# Substitutions in an antibody Fv directed at a nucleotidyltransferase

The starting design is an antibody Fv set against a nucleotidyltransferase family protein from a Lentisphaerota bacterium. All structures and outcomes here come from structural modelling and are plausible predictions that no experiment has checked.

Target sequence: MKDKQQILSLFESNGGLLRRLGVMRIGLFGSVARGDATRDSDVDVLVEFTRAGHTFDNFNRLCDFLEANIGMNYDLITPQSLKPRVRQKVANEVQYAAFAG

Starting design: VH: QVQLVESGGGVVQPGGSLRLSCAASGFTFSKYFMHWVRQVPGKGLEWVAIIMRPHVLKYYADSVQGRFTISRDNSKKTLFLRMNSLRAEDTAVYYCAKNDRDATAGAYWGQGTLVTVSS VL: DIQMTQSPSTLSASVGDRVTITCRASQGISKYLAWYQQKPGKAPKLLIYKASILQSGVPSRFSGSGSGTEFTLTITSLQPEDFATYYCQQYYFYFTFGQGTKVEIK

Here is the predicted structure of the unmutated complex.
């Protein structure tokens, strides 16, 4: 699954699970978000956890979710892991899922 | 059976560089966090670095930050540690380790490879 | 940086004894603590994770308890193969090992 809208809809449909994993926001960037992804492109996922939810355990469970639903070709990154210049580039292209309240 | 085999250790002068490898088998490599942990002979354990699944996020101990780089090649089921600007205090046995269900230092360990930094 | 302090540093015991090792964290780590066993010349072996969950294949005479800042590893009937060095390790924020507890034959 490498279609931007399908992946964003997946996140939106699973908002309850994602909140239980401590996810505050989740979005796509890179070639999938720009619309120039190829068959070999990774799905670049940006996740922001709540302070209490930012654990290695929750990161691992989110990886399980992504693998089960979009396959093995993904990268999962947090804003805190990015250098300022890269963070700004990602911020300019990221497309966040809209969690239902 | 899970197997982890470290290699690349040896004797190097201060300021030198080495690259350690860890060959993994018996599990789906890309699904697990991988660690490097070191131990000065006769002393305690010191965590060095973790690389998250599938391969992008990395964290380092303060003592090695900026000098060491952890990486992985999931297609070759291999973990790496590139060590630059080596110091005498980096002398240790280096273990590679695989987590199981969370990010402990490791549920499974290799037998280690010795790095000696001496002039 | 979260410091882990084990006590005692060395413990003398006989086969059949009940052995207790404690580990204290410099700040709260919830239940994100592991216990390892290491014999001379060997790699460490994971015994317990999340403070109290036994790793697969670890004998039931090993148990762990605690949360927050104070944690305990207990061996209820020490066996000859249990003479080793034991390490706690927090994985709440980065990773820190305690200094180790050597369990020796009395």
């Amino acid at each position: 699954m490498k279609d931007k809208q399908q992946i964003l809809s997946l996140f939106e449909s699973n908002g309850g699970l994602l909140r239980r994993l401590g996810v505050m926001r989740i979005g796509l960037f890179g070639s999938v978000a720009r619309g120039d992804a190829t068959r070999d492109s990774d799905v670049d996922v940006l996740v922001e956890f709540t302070r209490a939810g930012h654990t290695f355990d929750n990161f691992n469970r989110l990886c399980d979710f992504l693998e089960a639903n979009i396959g093995m070709n993904y990268d999962l990154i947090t804003p805190q892991s990015l250098k300022p210049r890269v963070r700004q580039k990602v911020a300019n292209e990221v497309q966040y899922a809209a969690f239902a309240g | 059976q899970v197997q982890l085999v470290e290699s690349g250790g040896g004797v190097v002068q201060p300021g030198g560089s080495l690259r350690l490898s860890c060959a993994a088998s018996g599990f789906t490599f890309s699904k697990y966090f991988m660690h490097w942990v070191r131990q000065v002979p006769g002393k305690g354990l010191e965590w060095v670095a973790i690389i998250m699944r599938p391969h992008v996020l990395k964290y380092y101990a303060d003592s090695v930050q900026g000098r060491f780089t952890i990486s992985r090649d999931n297609s070759k089921k291999t973990l790496f540690l590139r060590m630059n600007s080596l110091r005498a205090e980096d002398t240790a046995v280096y273990y590679c380790a695989k987590n199981d269900r969370d990010a402990t230092a490791g549920a499974y360990w290799g037998q280690g490879t010795l790095v000696t930094v001496s002039s | 940086d979260i410091q882990m302090t084990q006590s005692p540093s060395t413990l003398s015991a006989s086969v059949g004894d009940r052995v207790t090792i404690t580990c204290r964290a410099s700040q709260g780590i919830s239940k994100y603590l592991a216990w390892y066993q290491q014999k001379p010349g060997k790699a460490p072996k994971l015994l317990i994770y999340k403070a109290s969950i036994l790793q697969s294949g670890v004998p039931s005479r090993f148990s762990g308890s605690g949360s927050g800042t104070e944690f305990t590893l207990t061996i209820t009937s020490l066996q000859p193969e249990d003479f080793a060095t034991y390490y706690c390790q927090q994985y709440y924020f980065y990773f820190t090992f305690g200094q180790g507890t050597k369990v020796e034959i009395k």

Numbering runs sequentially along each chain. Antibody residues are marked heavy or light, and unmarked residues belong to the target.

Heavy Phe33, Met52, Tyr59 and Ala103, with light Phe95, surround Phe56 on a target helix. Heavy Arg53 reaches along that helix, hydrogen bonding to Asn60, resting against Cys63 and forming salt bridges with Asp64 and Glu67. Heavy residues 54 to 57 of CDR-H2 lie beside the strand from Tyr74 to Ile77, while light Lys50 pairs with Asp57 near the like-charged Arg61.

## Variant 1

Heavy Lys31 to Arg in CDR-H1, with heavy His55 to Arg in CDR-H2, gives a better predicted binder than the start. Heavy Lys31 only grazes Glu67 and Met72, whereas arginine forms a salt bridge with Glu67. Heavy His55 hydrogen bonds to Asp75, and its replacement pairs with both Asp42 and Asp75. Long, positive side chains plausibly suit these acidic patches, though either substitution could account for the gain. This variant becomes the current lead.

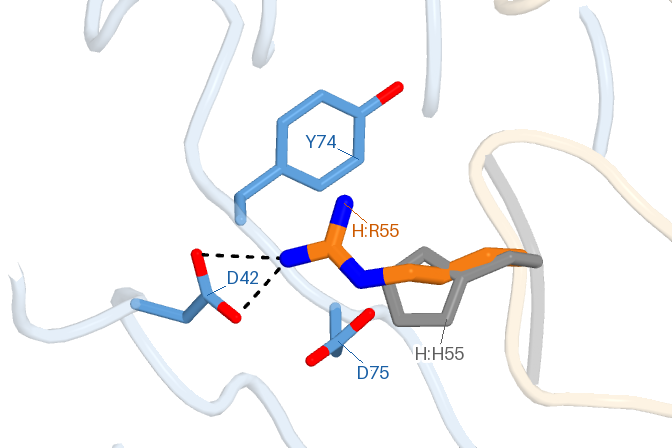
Heavy His55 to Arg beside Asp42, Tyr74 and Asp75, with the old side chain gray, the new one orange and target residues blue. In every panel, a dashed line is a polar contact in that particular model; only those that persist from model to model count as bonds in the text.

## Variant 2

Heavy Met52 to Leu and heavy Val56 to Ser, both in CDR-H2, are together predicted to boost binding. Leucine keeps methionine's packing against Phe56 and Phe59. Serine trades valine's packing on Asp75 and Ile77 for hydrogen bonding to Asp75, including through the backbone. A small polar residue may suit this carboxylate better, but neither substitution is tested alone. Both enter the current lead.

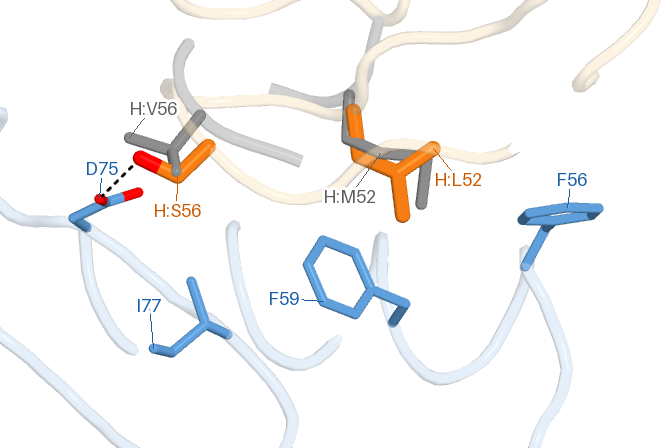
Heavy Met52 to Leu and heavy Val56 to Ser, with Phe56, Phe59, Asp75 and Ile77.

## Variant 3

With heavy Leu52 to Ser and light Tyr32 to Arg in CDR-L1, predicted binding is greatly reduced. Heavy Ser52 touches Phe59 but no longer Phe56, and heavy Ser56 loses its backbone hydrogen bond to Asp75. Light Arg32 replaces tyrosine's hydrogen bond to Asp57 with a salt bridge. Poorer filling beside the aromatic rings is a likely cost, although the arginine may contribute. Neither is kept.

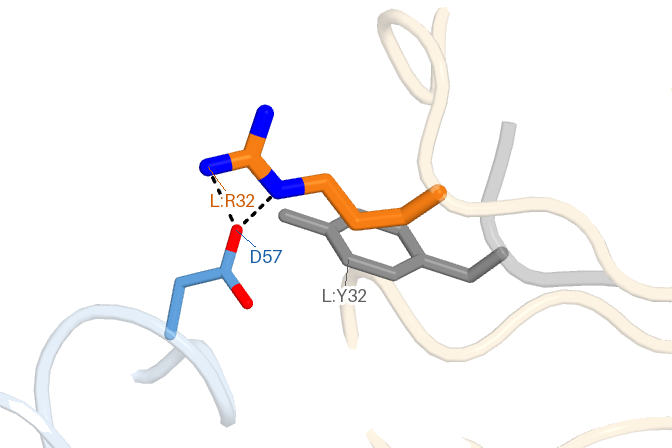
Light Tyr32 to Arg, with Asp57.

## Variant 4

Heavy Pro54 to Gly, in CDR-H2, is computed to be unfavorable. Proline lies against Tyr74 and Asp75, while glycine merely brushes Asp75. Removing the side chain probably costs useful packing on the strand and may loosen the loop. Proline stays.

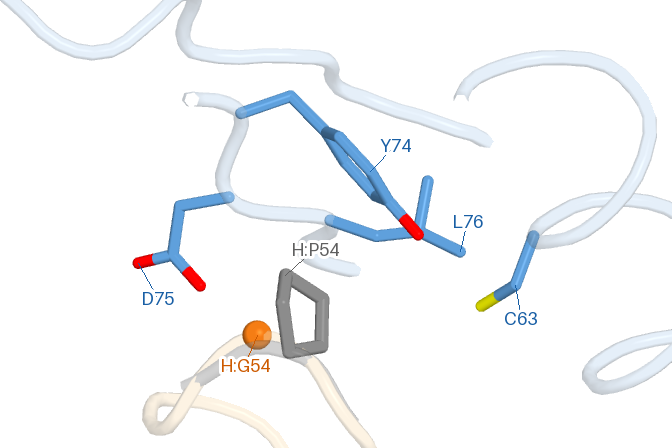
Heavy Pro54 to Gly, with Cys63, Tyr74, Asp75 and Leu76.

## Variant 5

Heavy Arg55 to Gly comes out behind in the prediction. The salt bridges to Asp42 and Asp75 vanish, and glycine makes no lasting contact. Neighboring heavy Pro54 and Ser56 also lose some of their hold on Asp75, suggesting that the arginine helps seat the loop. It is retained.

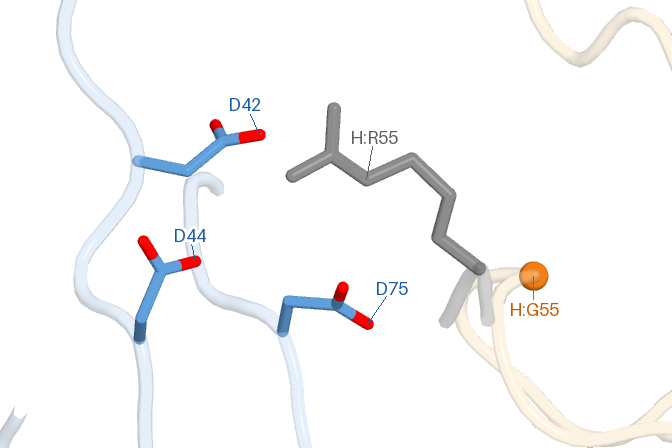
Heavy Arg55 to Gly, with Asp42, Asp44 and Asp75.

## Variant 6

Heavy Leu52 to Ile yields a poorer predicted binder. Isoleucine still meets Phe56 but loses Phe59. The two side chains are equal in size and similarly hydrophobic, so shape probably matters: branching close to the backbone may keep isoleucine from spanning both rings. Leucine remains.

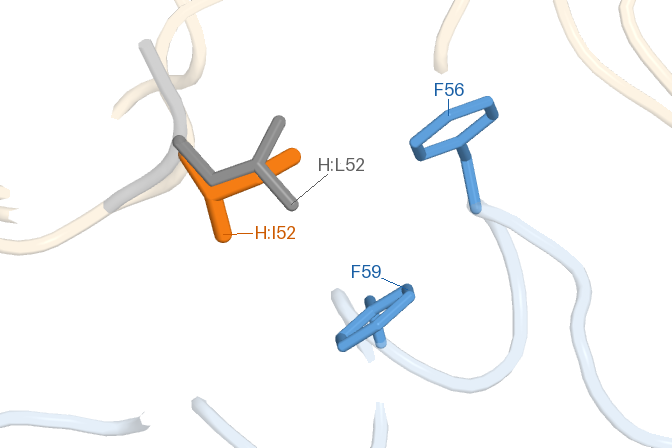
Heavy Leu52 to Ile, with Phe56 and Phe59.

## Variant 7

Light Phe95 to Tyr, in CDR-L3, leaves predicted binding essentially unchanged. Either ring rests against Phe56, and the added hydroxyl finds no hydrogen-bonding partner on the target. The substitution is not adopted.

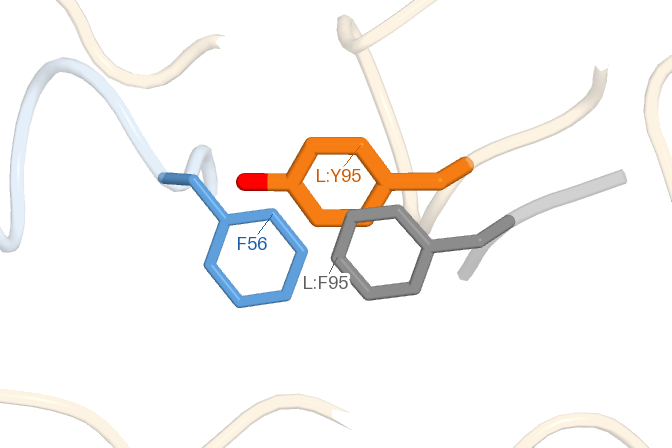
Light Phe95 to Tyr, with Phe56.

## Variant 8

Combining heavy Arg53 to Lys with heavy Pro54 to Gly is predicted to diminish binding sharply. Lysine keeps contact with Asn60, Cys63 and Asp64, but loses the Glu67 salt bridge and the hydrogen bond to the Asn60 backbone. Glycine again makes only glancing contact with the strand. The drop exceeds that for glycine alone, suggesting that arginine's broad guanidinium group serves more partners than lysine's amine can. Both are discarded.

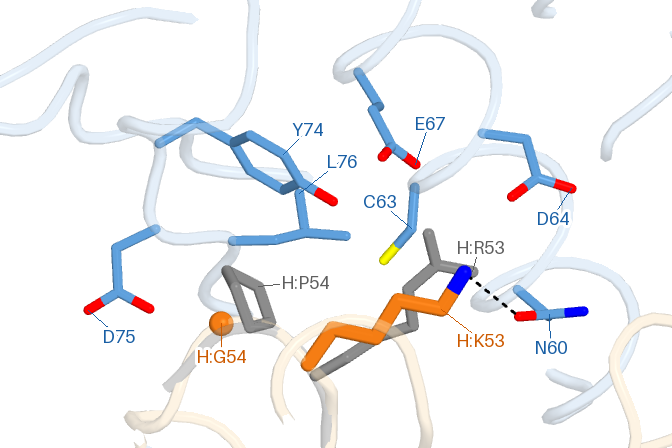
Heavy Arg53 to Lys and heavy Pro54 to Gly, with Asn60, Cys63, Asp64, Glu67, Tyr74 and Asp75.

## Variant 9

Heavy Pro54 to Gly, paired with heavy Arg101 to Pro in CDR-H3, comes out behind the current lead. Neither new residue holds a stable contact. Heavy Arg101 has a salt bridge to Asp64 and a backbone hydrogen bond to Asn60, and proline offers neither a charge nor a backbone NH. Because the glycine is unfavorable by itself, the cost of heavy Pro101 is unclear. The pair is dropped.

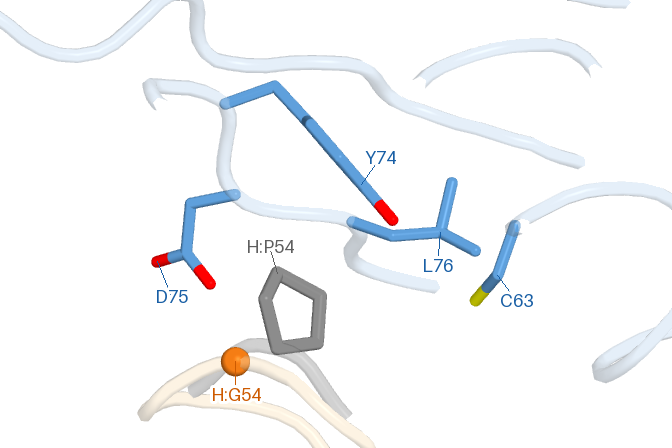
Heavy Pro54 to Gly, with Cys63, Tyr74, Asp75 and Leu76.

## Variant 10

For light Lys31 to Asn, in CDR-L1, predicted binding is about the same. Neither side chain engages the target consistently, which fits a peripheral position. The current lead keeps lysine.

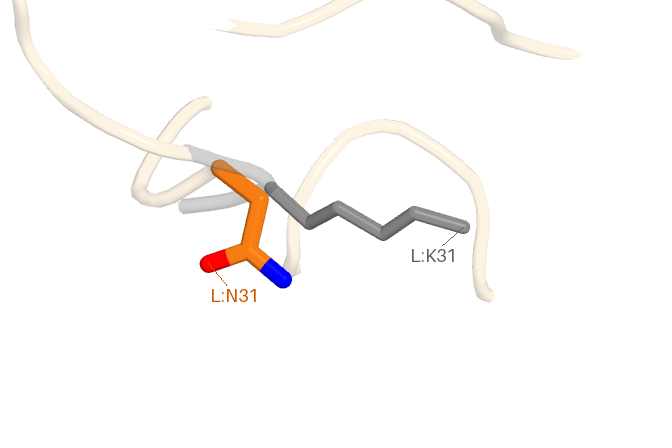
Light Lys31 to Asn, with no target residue near enough to draw.

## Variant 11

Light Phe95 to Glu is computed to be favorable. Glutamate scarcely touches Phe56, where phenylalanine packs against it. Elsewhere, heavy Ile50 gains contact with Phe56, heavy Leu57 with Thr78 and heavy Thr104 with Asn60. The interface may settle differently, but the first two contacts also appear in unfavorable variants, so the gain has no clear explanation. This becomes the current lead.

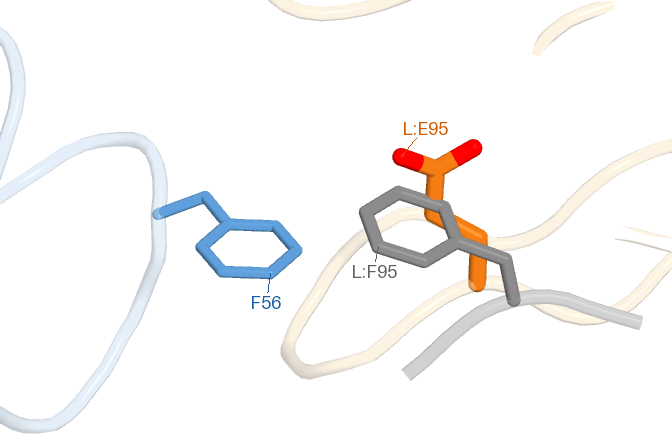
Light Phe95 to Glu, with Phe56.

## Variant 12

Heavy Pro54 to Phe, with light Tyr94 to Phe in CDR-L3, makes a much poorer predicted binder. Heavy Phe54 extends proline's Tyr74 contact to Cys63, Asp75 and Leu76, while light residue 94 only skims Phe56 in either form. Heavy Arg31, Leu57 and Thr104 lose contacts. The bulky ring may displace its surroundings, though an effect of the missing tyrosine hydroxyl cannot be excluded. Neither is carried forward.

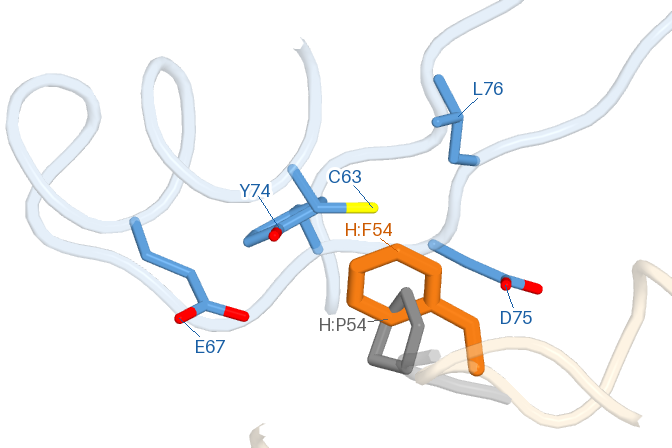
Heavy Pro54 to Phe, with Cys63, Glu67, Tyr74, Asp75 and Leu76.

## Variant 13

Heavy Arg55 to Val and light Tyr94 to Ser together fall far behind in the prediction. Short, uncharged valine cannot keep the salt bridges to Asp42 and Asp75. Light residue 94 remains marginal to Phe56, but adjacent light Phe93 loses contact with His54 and Thr55, hinting that the tyrosine supports CDR-L3. Both substitutions may contribute, and the current lead stands.

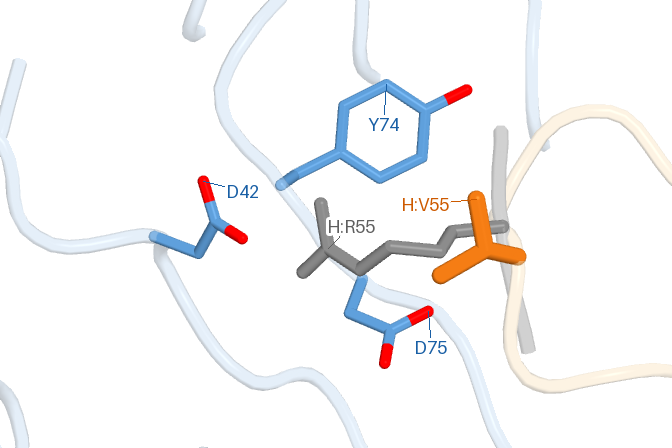
Heavy Arg55 to Val, with Asp42, Tyr74 and Asp75.

## Variant 14

Heavy Pro54 to Gln, with light Tyr92 to Arg in CDR-L3, has little effect on predicted binding. Glutamine keeps the Tyr74 contact and adds Asp75. Light Arg92 preserves tyrosine's packing on Thr55 and its main-chain hydrogen bond with Phe56, and also bonds to the Ala52 backbone. Both positions may tolerate replacements that retain these contacts, or opposing effects may cancel. Neither is adopted.

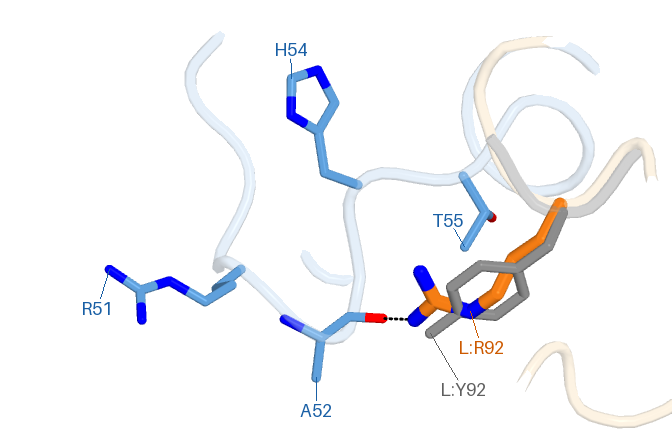
Light Tyr92 to Arg, with Arg51, Ala52, His54 and Thr55.

## Variant 15

When heavy Pro54 to Gly accompanies light Phe93 to Ser in CDR-L3, predicted binding is strongly reduced. Glycine loses Tyr74, and serine gives up phenylalanine's packing across His54, Thr55 and Phe56. Light Tyr92 also loses its main-chain hydrogen bond with Phe56. Glycine alone costs less, albeit in an earlier lead, so the missing ring probably adds to the loss. Both are set aside.

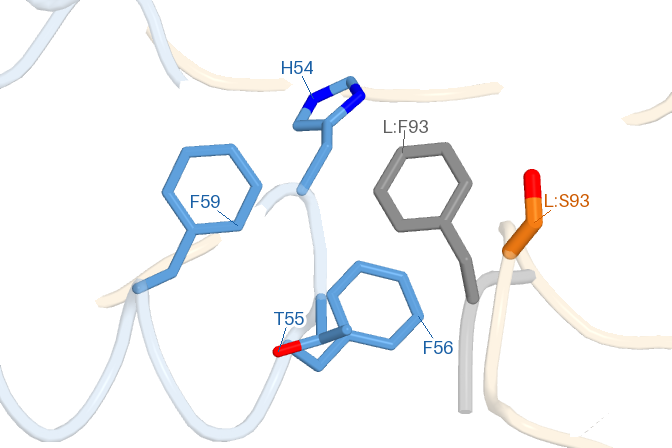
Light Phe93 to Ser, with His54, Thr55, Phe56 and Phe59.

## Variant 16

Heavy Arg53 to Trp is computed to be highly unfavorable. The model cannot place this variant reliably, so its contacts are unknown. A rigid, neutral indole presumably cannot replace arginine's network with Asn60, Asp64 and Glu67. Arginine stays.

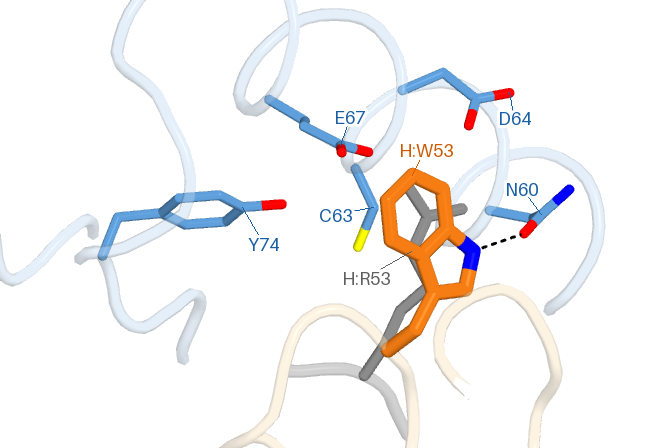
Heavy Arg53 to Trp, with Asn60, Cys63, Asp64, Glu67 and Tyr74.

## Variant 17

Heavy Arg31 to Lys, with light Phe93 to Arg, is predicted to diminish binding. Heavy Lys31 keeps the Met72 contact but loses the Glu67 salt bridge. Light Arg93 hydrogen bonds to the Arg51 backbone instead of covering His54, Thr55 and Phe56, and the main-chain bond from light Tyr92 to Phe56 disappears. Either change could explain the result, and neither is kept.

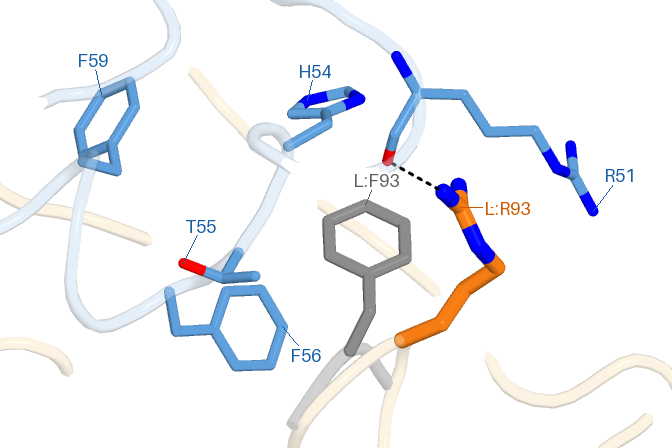
Light Phe93 to Arg, with Arg51, His54, Thr55, Phe56 and Phe59.

## The final design

The best design is variant 11, a far better predicted binder than the start, with a confidently modelled interface. It carries heavy Lys31 to Arg, Met52 to Leu, His55 to Arg and Val56 to Ser, plus light Phe95 to Glu.

Final sequence: VH: QVQLVESGGGVVQPGGSLRLSCAASGFTFSRYFMHWVRQVPGKGLEWVAIILRPRSLKYYADSVQGRFTISRDNSKKTLFLRMNSLRAEDTAVYYCAKNDRDATAGAYWGQGTLVTVSS VL: DIQMTQSPSTLSASVGDRVTITCRASQGISKYLAWYQQKPGKAPKLLIYKASILQSGVPSRFSGSGSGTEFTLTITSLQPEDFATYYCQQYYFYETFGQGTKVEIK

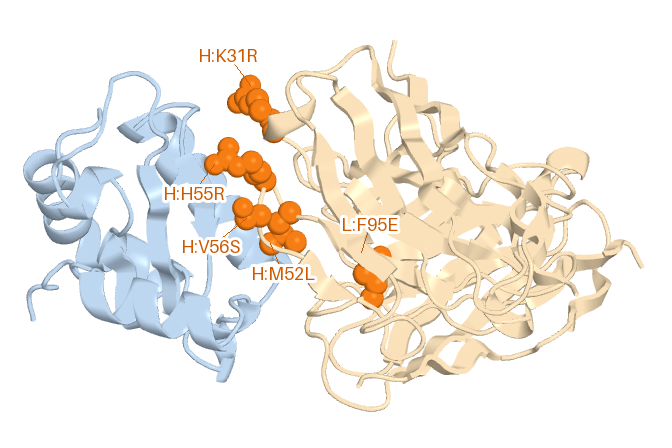
The final complex, with the target pale blue, the binder pale orange and side chains that differ from the start as orange spheres.

## What this target wants

The predictions favor hydrophobic packing around Phe56 and Phe59, with positive charges directed at the nearby acidic residues. Leucine at heavy 52 spans both rings alongside heavy Phe33, and phenylalanine at light 93 covers His54 to Phe56. Light 95 need not be aromatic, as glutamate is preferred there for unclear reasons.

Arginine is favored at heavy 53, facing Asn60, Asp64 and Glu67, and at heavy 55, facing Asp42 and Asp75. Arginine at heavy 31 for Glu67 and serine at heavy 56 for Asp75 also fit, though each is supported only in combination. Heavy 54 appears to suit a moderately sized residue that touches Tyr74, such as proline.

The predictions argue against replacing heavy Arg53 or Arg55, putting serine or isoleucine at heavy 52, or placing glycine at heavy 54. Paired substitutions also caution against a large ring at heavy 54 and against losing the ring at light 93.